Nanobody mutations against an HD domain-containing protein

The surface this nanobody covers is made of two helical stretches and the loop residues that follow them, with a mix of charged and nonpolar side chains. It belongs to an HD domain-containing protein from Mycobacteriales, and the sequence shown may be a single domain of that protein. All structures and outcomes here are computed, and none has been checked by experiment.

Target sequence: MSSNDLHDEVEARLAPWQQQLGSDRAAYTNHVLRVLTLCDLLAADQQPRPSTREEFLTAAVLHDIGIWSAGSFDYLAPSCDQARAWLASIDRDDSTGLVVSMIDQHHKLRPAGPPHDPVEIFRRADAIDVERGLLGRFGISRGTYRDLAKRYPNHGFHRRLVSLAARRLRTHPTSPLPMLKW

Starting nanobody: QVQLVESGGGLVQAGDSLTLSCAASGRTLSIFVAGWFRQHPGKEREFVASINLRAGKTYYADSVKGRFTISRDDVKNMVYLQMNSLKPEDTAVYYCAAGYDPLRVTLAESYDYWGQGTQVTVSS

Predicted starting complex, target first:
Amino acid sequence: MSSNDLHDEVEARLAPWQQQLGSDRAAYTNHVLRVLTLCDLLAADQQPRPSTREEFLTAAVLHDIGIWSAGSFDYLAPSCDQARAWLASIDRDDSTGLVVSMIDQHHKLRPAGPPHDPVEIFRRADAIDVERGLLGRFGISRGTYRDLAKRYPNHGFHRRLVSLAARRLRTHPTSPLPMLKW
Amino acid sequence: QVQLVESGGGLVQAGDSLTLSCAASGRTLSIFVAGWFRQHPGKEREFVASINLRAGKTYYADSVKGRFTISRDDVKNMVYLQMNSLKPEDTAVYYCAAGYDPLRVTLAESYDYWGQGTQVTVSS
Repeated sequence: MSSNDLHDEVEARLAPWQQQLGSDRAAYTNHVLRVLTLCDLLAADQQPRPSTREEFLTAAVLHDIGIWSAGSFDYLAPSCDQARAWLASIDRDDSTGLVVSMIDQHHKLRPAGPPHDPVEIFRRADAIDVERGLLGRFGISRGTYRDLAKRYPNHGFHRRLVSLAARRLRTHPTSPLPMLKW
Repeated sequence: QVQLVESGGGLVQAGDSLTLSCAASGRTLSIFVAGWFRQHPGKEREFVASINLRAGKTYYADSVKGRFTISRDDVKNMVYLQMNSLKPEDTAVYYCAAGYDPLRVTLAESYDYWGQGTQVTVSS
């Protein structure tokens, strides 16, 4: 799949959320594109590439969507609910277990499985992007991430995440990052 | 990036049948839903019928159930509206629409692309 095709597939899946995403749409779109590209890099020679698979497309597009659709930093369950509805609407209920696991476990602090497992690939890809590639983890050099970020710029995504965490801390001082899992 | 062109409208008698066609071109690969809306003189657009292009499920307004049938031809990138047992109250401009939201198929605002419209007039 070419980069233009990937962008089109991501935009198509984000379109239902355009109103809720509002000014955050560009930032989230590029986050999703970076995560999918990282999935392809982490999968090495696996075929088909993660970015061409509906499971990865759905998981990537919807994994953080609950931030906007539910208006909550407790967004994993709402994001999973949206993924179930989406998969049903495209006749892909067979993928629900995998996609829900990918979304539910993407902030897990310990491995979710072996390195080739889709849930672990997705977890690693999101972790690299949240860290802005600065830690050089999972075989993705800082230079590789820098080139990716030039192609898909941040557009304030990480500042938005910090802002949401800060607001959550004011309202839930003992649970500022409720999506984190051991 | 998707263009929609309707055809098949015209003047018919009450009780007649008519088939509307909608040709889609451009970047159609990721379109998930297509539908038909209509606009009566002086009124807002109203939902007529839609089809989920992935699951094949169809949806109809109560006023047209049993008389209208939506269908598609994926090879030709065509969507059709077969209108049977036409009534004078079916007189309207009919619009083809397409979009990306298969969850909200009856809402005009959830469709991203629209045709120019084709007039259907049903005389009594």

The starting nanobody has no reliably predicted position on the target. Each candidate mutates the best design so far and is compared with it.

1. What does asparagine in place of Asp101 do? The aspartate sits in CDR3, the nanobody's third binding loop, and has no dependable contacts to describe. Computed binding goes up, and the mutation is kept. Asn101 rests against the target's Pro16, which suggests that a neutral amide suits this nonpolar ring better than a charged group of similar shape.

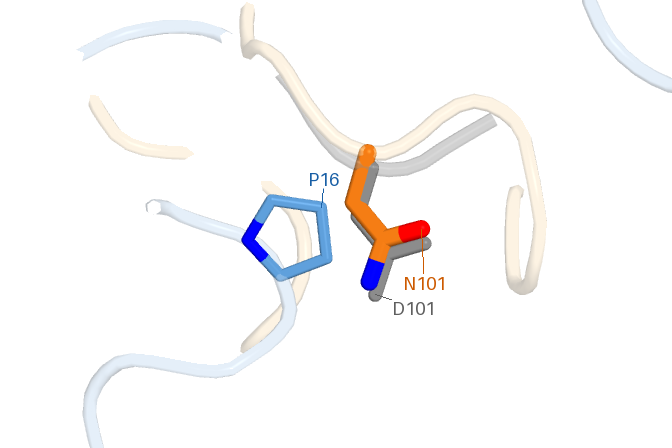
Asparagine in place of Asp101 near the target's Pro16, with the old side chain gray, the new one orange and target residues blue. These views use one predicted model apiece and draw its polar contacts as dashes; the discussion ignores those that don't recur across predictions.

2. How does serine in place of Asn52 fare? This CDR2 asparagine hydrogen-bonds to the backbone of the target's Ser89. The mutation is predicted to be beneficial and is carried forward. Ser52 bonds to the same backbone, so the contacts don't explain the gain, though a shorter side chain may fit more easily.

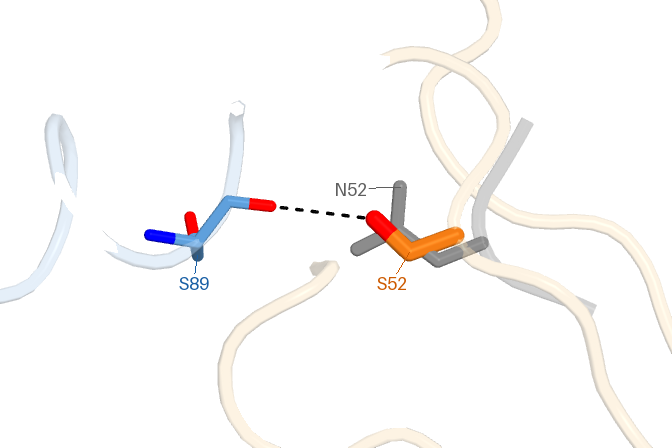
Serine in place of Asn52, with the target's Ser89.

3. What happens with glutamate in place of both Arg27 and Leu29? In CDR1, Arg27 forms a salt bridge with the target's Asp8, while Leu29 has no consistent partner. Computed binding goes down, and the pair is dropped. Glu29 finds no partner either, and Glu27 lies near Asp8, where repulsion between negative charges is a likely cost.

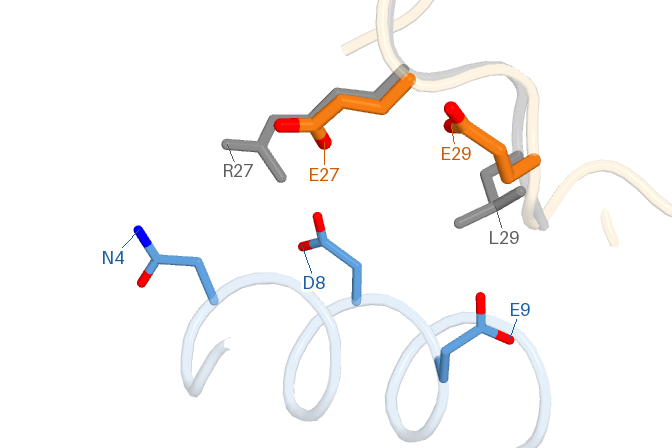
Glutamate in place of Arg27 and Leu29, with the target's Asn4, Asp8 and Glu9.

4. What about arginine in place of Leu29 and phenylalanine in place of Arg54? Leu29 makes no lasting contact, while CDR2's Arg54 leans on the target's Ile90, near the similarly charged Arg13. Computed binding falls sharply, and neither mutation is kept. The nanobody can no longer be placed reliably, and either change could be responsible.

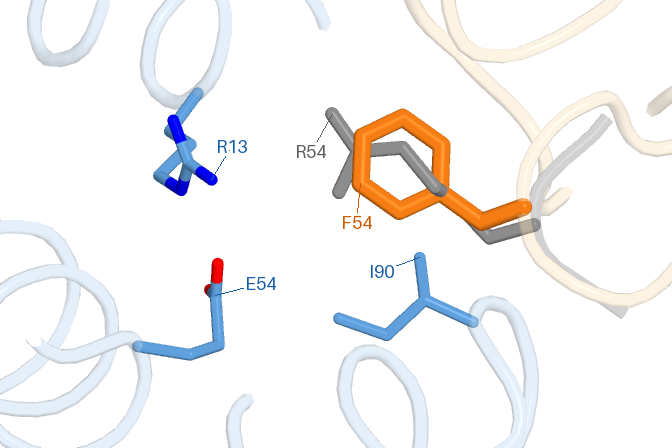
Phenylalanine in place of Arg54, with the target's Arg13, Glu54 and Ile90.

5. What follows from aspartate in place of Tyr100? This CDR3 ring lies against the target's Ala12 and Ala15. The mutation is predicted to be strongly deleterious, so tyrosine stays. No trustworthy complex emerges, probably because alanine methyl groups offer a charged side chain nothing in return for shedding its water.

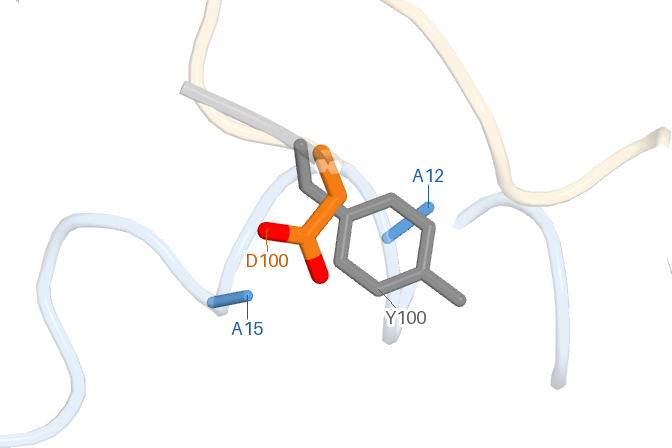
Aspartate in place of Tyr100, with the target's Ala12 and Ala15.

6. How does threonine in place of Asn101 compare? The asparagine touches the target's Pro16. Computed binding drops steeply, leaving the nanobody's position uncertain, and Asn101 is retained. Since threonine is also neutral, lack of charge seems insufficient here; its branching next to the backbone may disturb the loop.

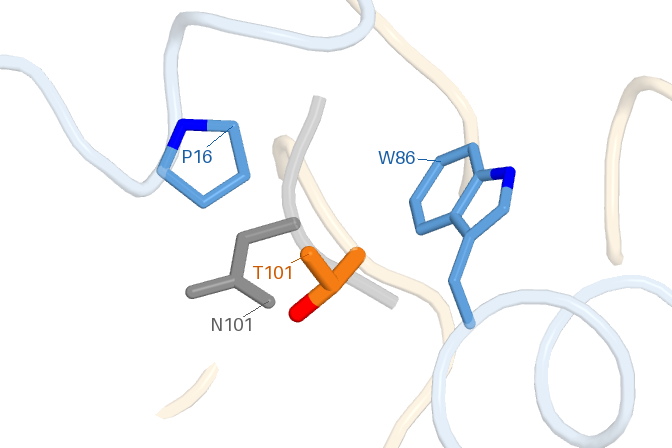
Threonine in place of Asn101, with the target's Pro16 and Trp86.

7. What is the effect of glycine in place of Pro102? This CDR3 proline nestles against the target's Trp86 and Ser89. The change is predicted to be highly deleterious and is discarded. The model settles on no clear arrangement, plausibly because glycine removes packing surface and loosens a loop that proline stiffens.

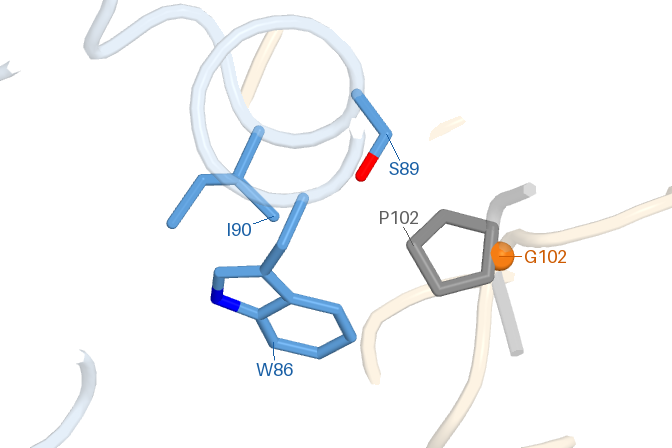
Glycine in place of Pro102, overlaid on the earlier design's pose, with the target's Trp86, Ser89 and Ile90.

8. What comes of serine in place of Arg27, aspartate in place of Ser30 and glycine in place of Leu103? Arg27 pairs with the target's Asp8, Ser30 hydrogen-bonds to its Glu9, and CDR3's Leu103 contacts its Trp17, Ala85, Trp86 and Ser89. Computed binding goes far down, and the candidate is set aside without a credible placement. Lost leucine packing or an acid beside the target's Glu9 could each hurt, but the effects cannot be separated.

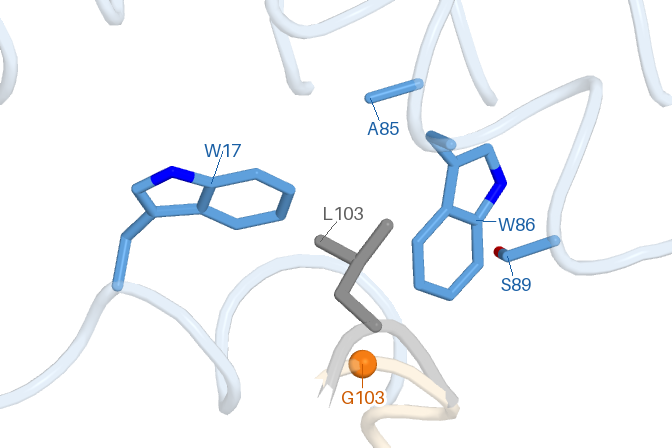
Glycine in place of Leu103, overlaid on the earlier design's pose, with the target's Trp17, Ala85, Trp86 and Ser89.

9. How about tyrosine in place of Pro102, the residue against the target's Trp86 and Ser89? A large loss of computed binding follows, and proline remains. The contacts are too uncertain to read. With both a smaller and a larger replacement faring badly, proline's compact ring or backbone constraint probably matters.

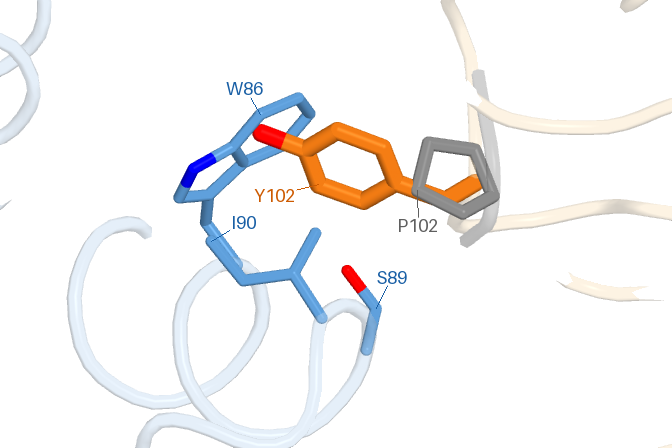
Tyrosine in place of Pro102, overlaid on the earlier design's pose, with the target's Trp86, Ser89 and Ile90.

10. What do valine in place of Arg27, lysine in place of Arg54 and isoleucine in place of Leu103 do? The originals meet, respectively, the target's Asp8, its Ile90 and its patch around Trp17 and Trp86. The trio is predicted to be strongly deleterious and is rejected. No dependable complex shows why; two swaps are chemically mild, but their altered shapes could still matter.

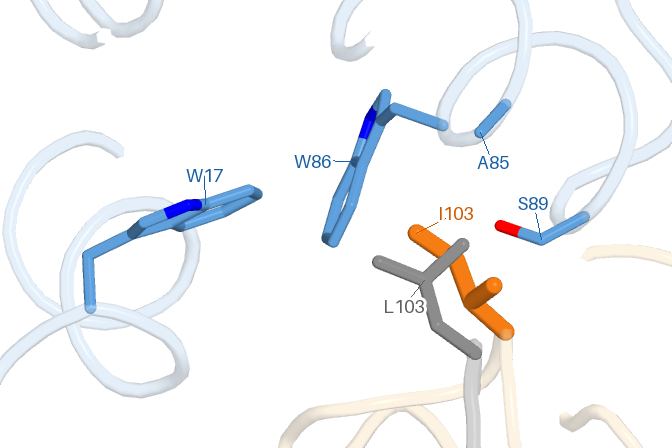
Isoleucine in place of Leu103, with the target's Trp17, Ala85, Trp86 and Ser89.

11. What happens with glycine in place of Ala55? This CDR2 alanine only grazes the target's Ser89, Ile90 and Asp91. Computed binding plunges, the placement becomes unreliable, and alanine stays. Such light contacts hardly explain the loss, so added backbone flexibility may be the cause.

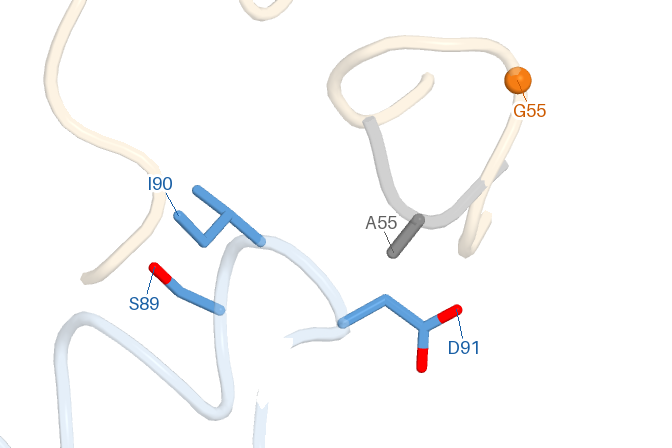
Glycine in place of Ala55, overlaid on the earlier design's pose, with the target's Ser89, Ile90 and Asp91.

12. How do histidine in place of Ser52 and proline in place of Arg54 fare? Ser52 bonds to the target's Ser89 backbone, and Arg54 touches its Ile90 near Arg13. Together they are predicted to be very deleterious, and both are dropped. The binding geometry is unresolved; histidine might crowd the site, or proline might distort CDR2.

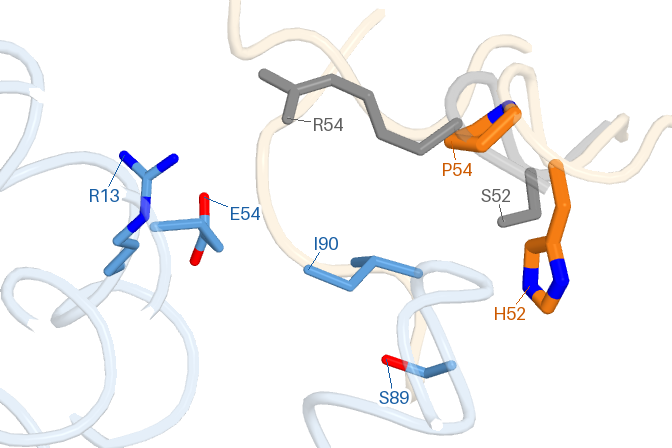
Histidine in place of Ser52 and proline in place of Arg54, with the target's Arg13, Glu54, Ser89 and Ile90.

13. What about phenylalanine in place of Arg27 and valine in place of Leu29? Arg27 holds the salt bridge to the target's Asp8, and Leu29 has no regular contact. Computed binding rises, making this the best design so far. Phe27 has no steady partner, but Val29 fits against the target's Asp8, Glu9 and Ala12, and the nanobody's Thr28 hydrogen-bonds to Asp8. These gains may outweigh the lost salt bridge and the links that the nanobody's Ser30, Phe32 and Tyr100 lose to the target's Glu9, Ile90 and Ala15, respectively. Neither mutation can be credited alone.

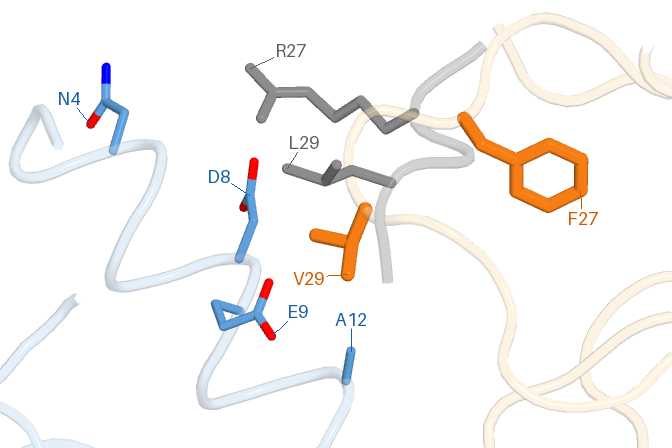
Phenylalanine in place of Arg27 and valine in place of Leu29, with the target's Asn4, Asp8, Glu9 and Ala12.

14. What results from tyrosine in place of Phe32, tryptophan in place of Tyr100 and leucine in place of Asp112? CDR1's Phe32 lies against the target's Arg13 and Trp86, Tyr100 meets its Ala12, and CDR3's Asp112 brushes its Gln18. Computed binding goes down heavily, and none is kept. The enlarged aromatics may not fit, but without a reliable complex the cause stays open.

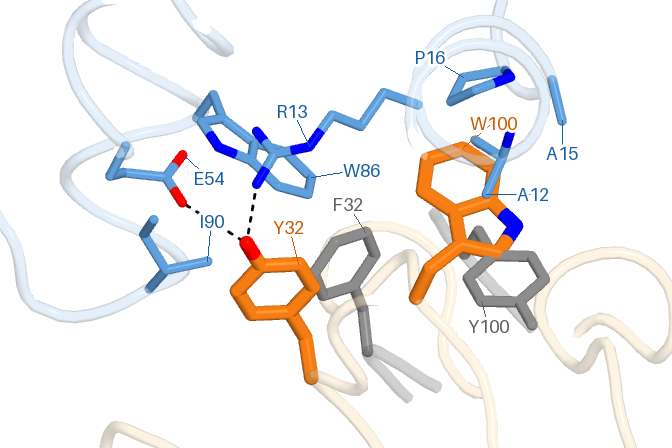
Tyrosine in place of Phe32 and tryptophan in place of Tyr100, with the target's Ala12, Arg13, Ala15, Pro16, Glu54, Trp86 and Ile90.

15. What does asparagine in place of Asp112 do? The aspartate just reaches the target's Gln18. The mutation is predicted to be roughly neutral and is not adopted. Asn112 skims the target's Ala15. Elsewhere, the nanobody's Ser30 and Phe32 regain the target's Glu9 and Ile90, while its Thr28 loses the bond to the target's Asp8. These shifts may cancel, and charge at this peripheral position seems to matter little.

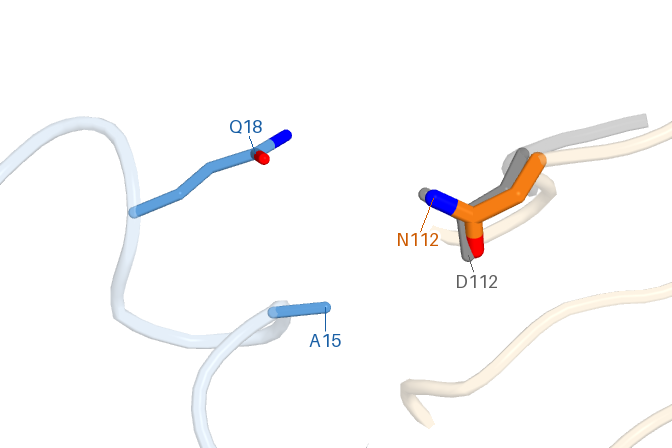
Asparagine in place of Asp112, with the target's Ala15 and Gln18.

16. How do arginine in place of Phe27 and leucine in place of both Ser30 and Ile31 fare? None of the old CDR1 residues consistently touches the target. The combination is predicted to be beneficial and is kept. Arg27 forms salt bridges with the target's Asp5 and Asp8, both it and Leu30 press against Asp8, and Leu31 has no stable contact. The nanobody's Arg54 gains a salt bridge to the target's Glu9, while Phe32 and Ala55 gain packing with the target's Ile90 and Asp91, respectively. Thr28 and Val29 release the target's Asp8, and Val29 also its Glu9. Better charge pairing is a plausible reason, though no single mutation is isolated.

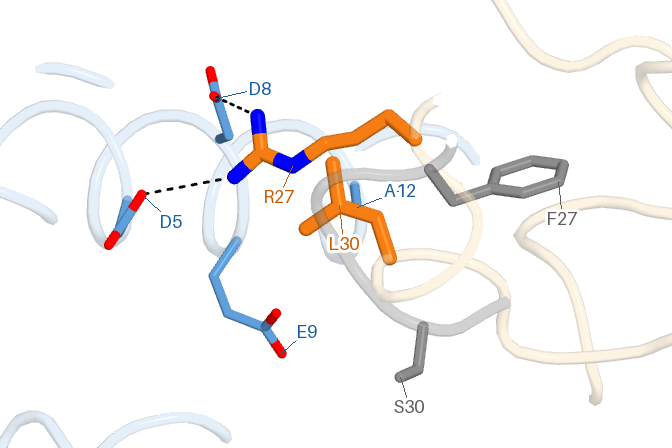
Arginine in place of Phe27 and leucine in place of Ser30, with the target's Asp5, Asp8, Glu9 and Ala12.

Candidate 16 is the best overall, with a confidently modelled interface and far better computed binding than the start. It differs from the starting nanobody by Val29, Leu30, Leu31, Ser52 and Asn101.

Final nanobody: QVQLVESGGGLVQAGDSLTLSCAASGRTVLLFVAGWFRQHPGKEREFVASISLRAGKTYYADSVKGRFTISRDDVKNMVYLQMNSLKPEDTAVYYCAAGYNPLRVTLAESYDYWGQGTQVTVSS

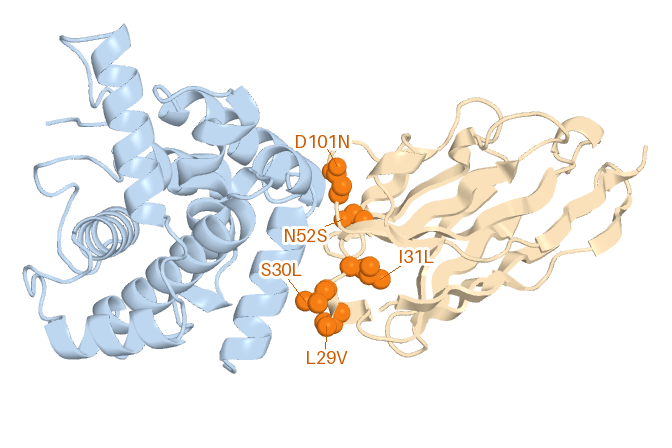
The final complex, with the target pale blue, the nanobody pale orange and side chains that differ from the start as orange spheres.

The predictions favor a binder with a closely fitted CDR3: aromatic Tyr100 over the target's Ala12 and Ala15, neutral Asn101 on its Pro16, rigid Pro102 against its Trp86 and Ser89, and nonpolar Leu103 among its Trp17, Ala85 and Trp86. The binder's Phe32 extends this packing across the target's Ala12, Arg13, Trp86 and Ile90.

Around that core, they favor small side chains at binder positions 52 and 55, serine and alanine, and arginines at 27 and 54 facing the target's acidic Asp5, Asp8 and Glu9. CDR1 appears adaptable, since the Arg27 salt bridge is absent from one improved design and nonpolar packing can come from position 29 or 30.

They disfavor aspartate at binder position 100, aspartate or threonine at 101, glycine at 55 or 102, and tyrosine at 102. Acids facing the target's acidic helix, replacements for Leu103 and larger aromatics at 32 and 100 also look risky, although that evidence comes only from combined mutations.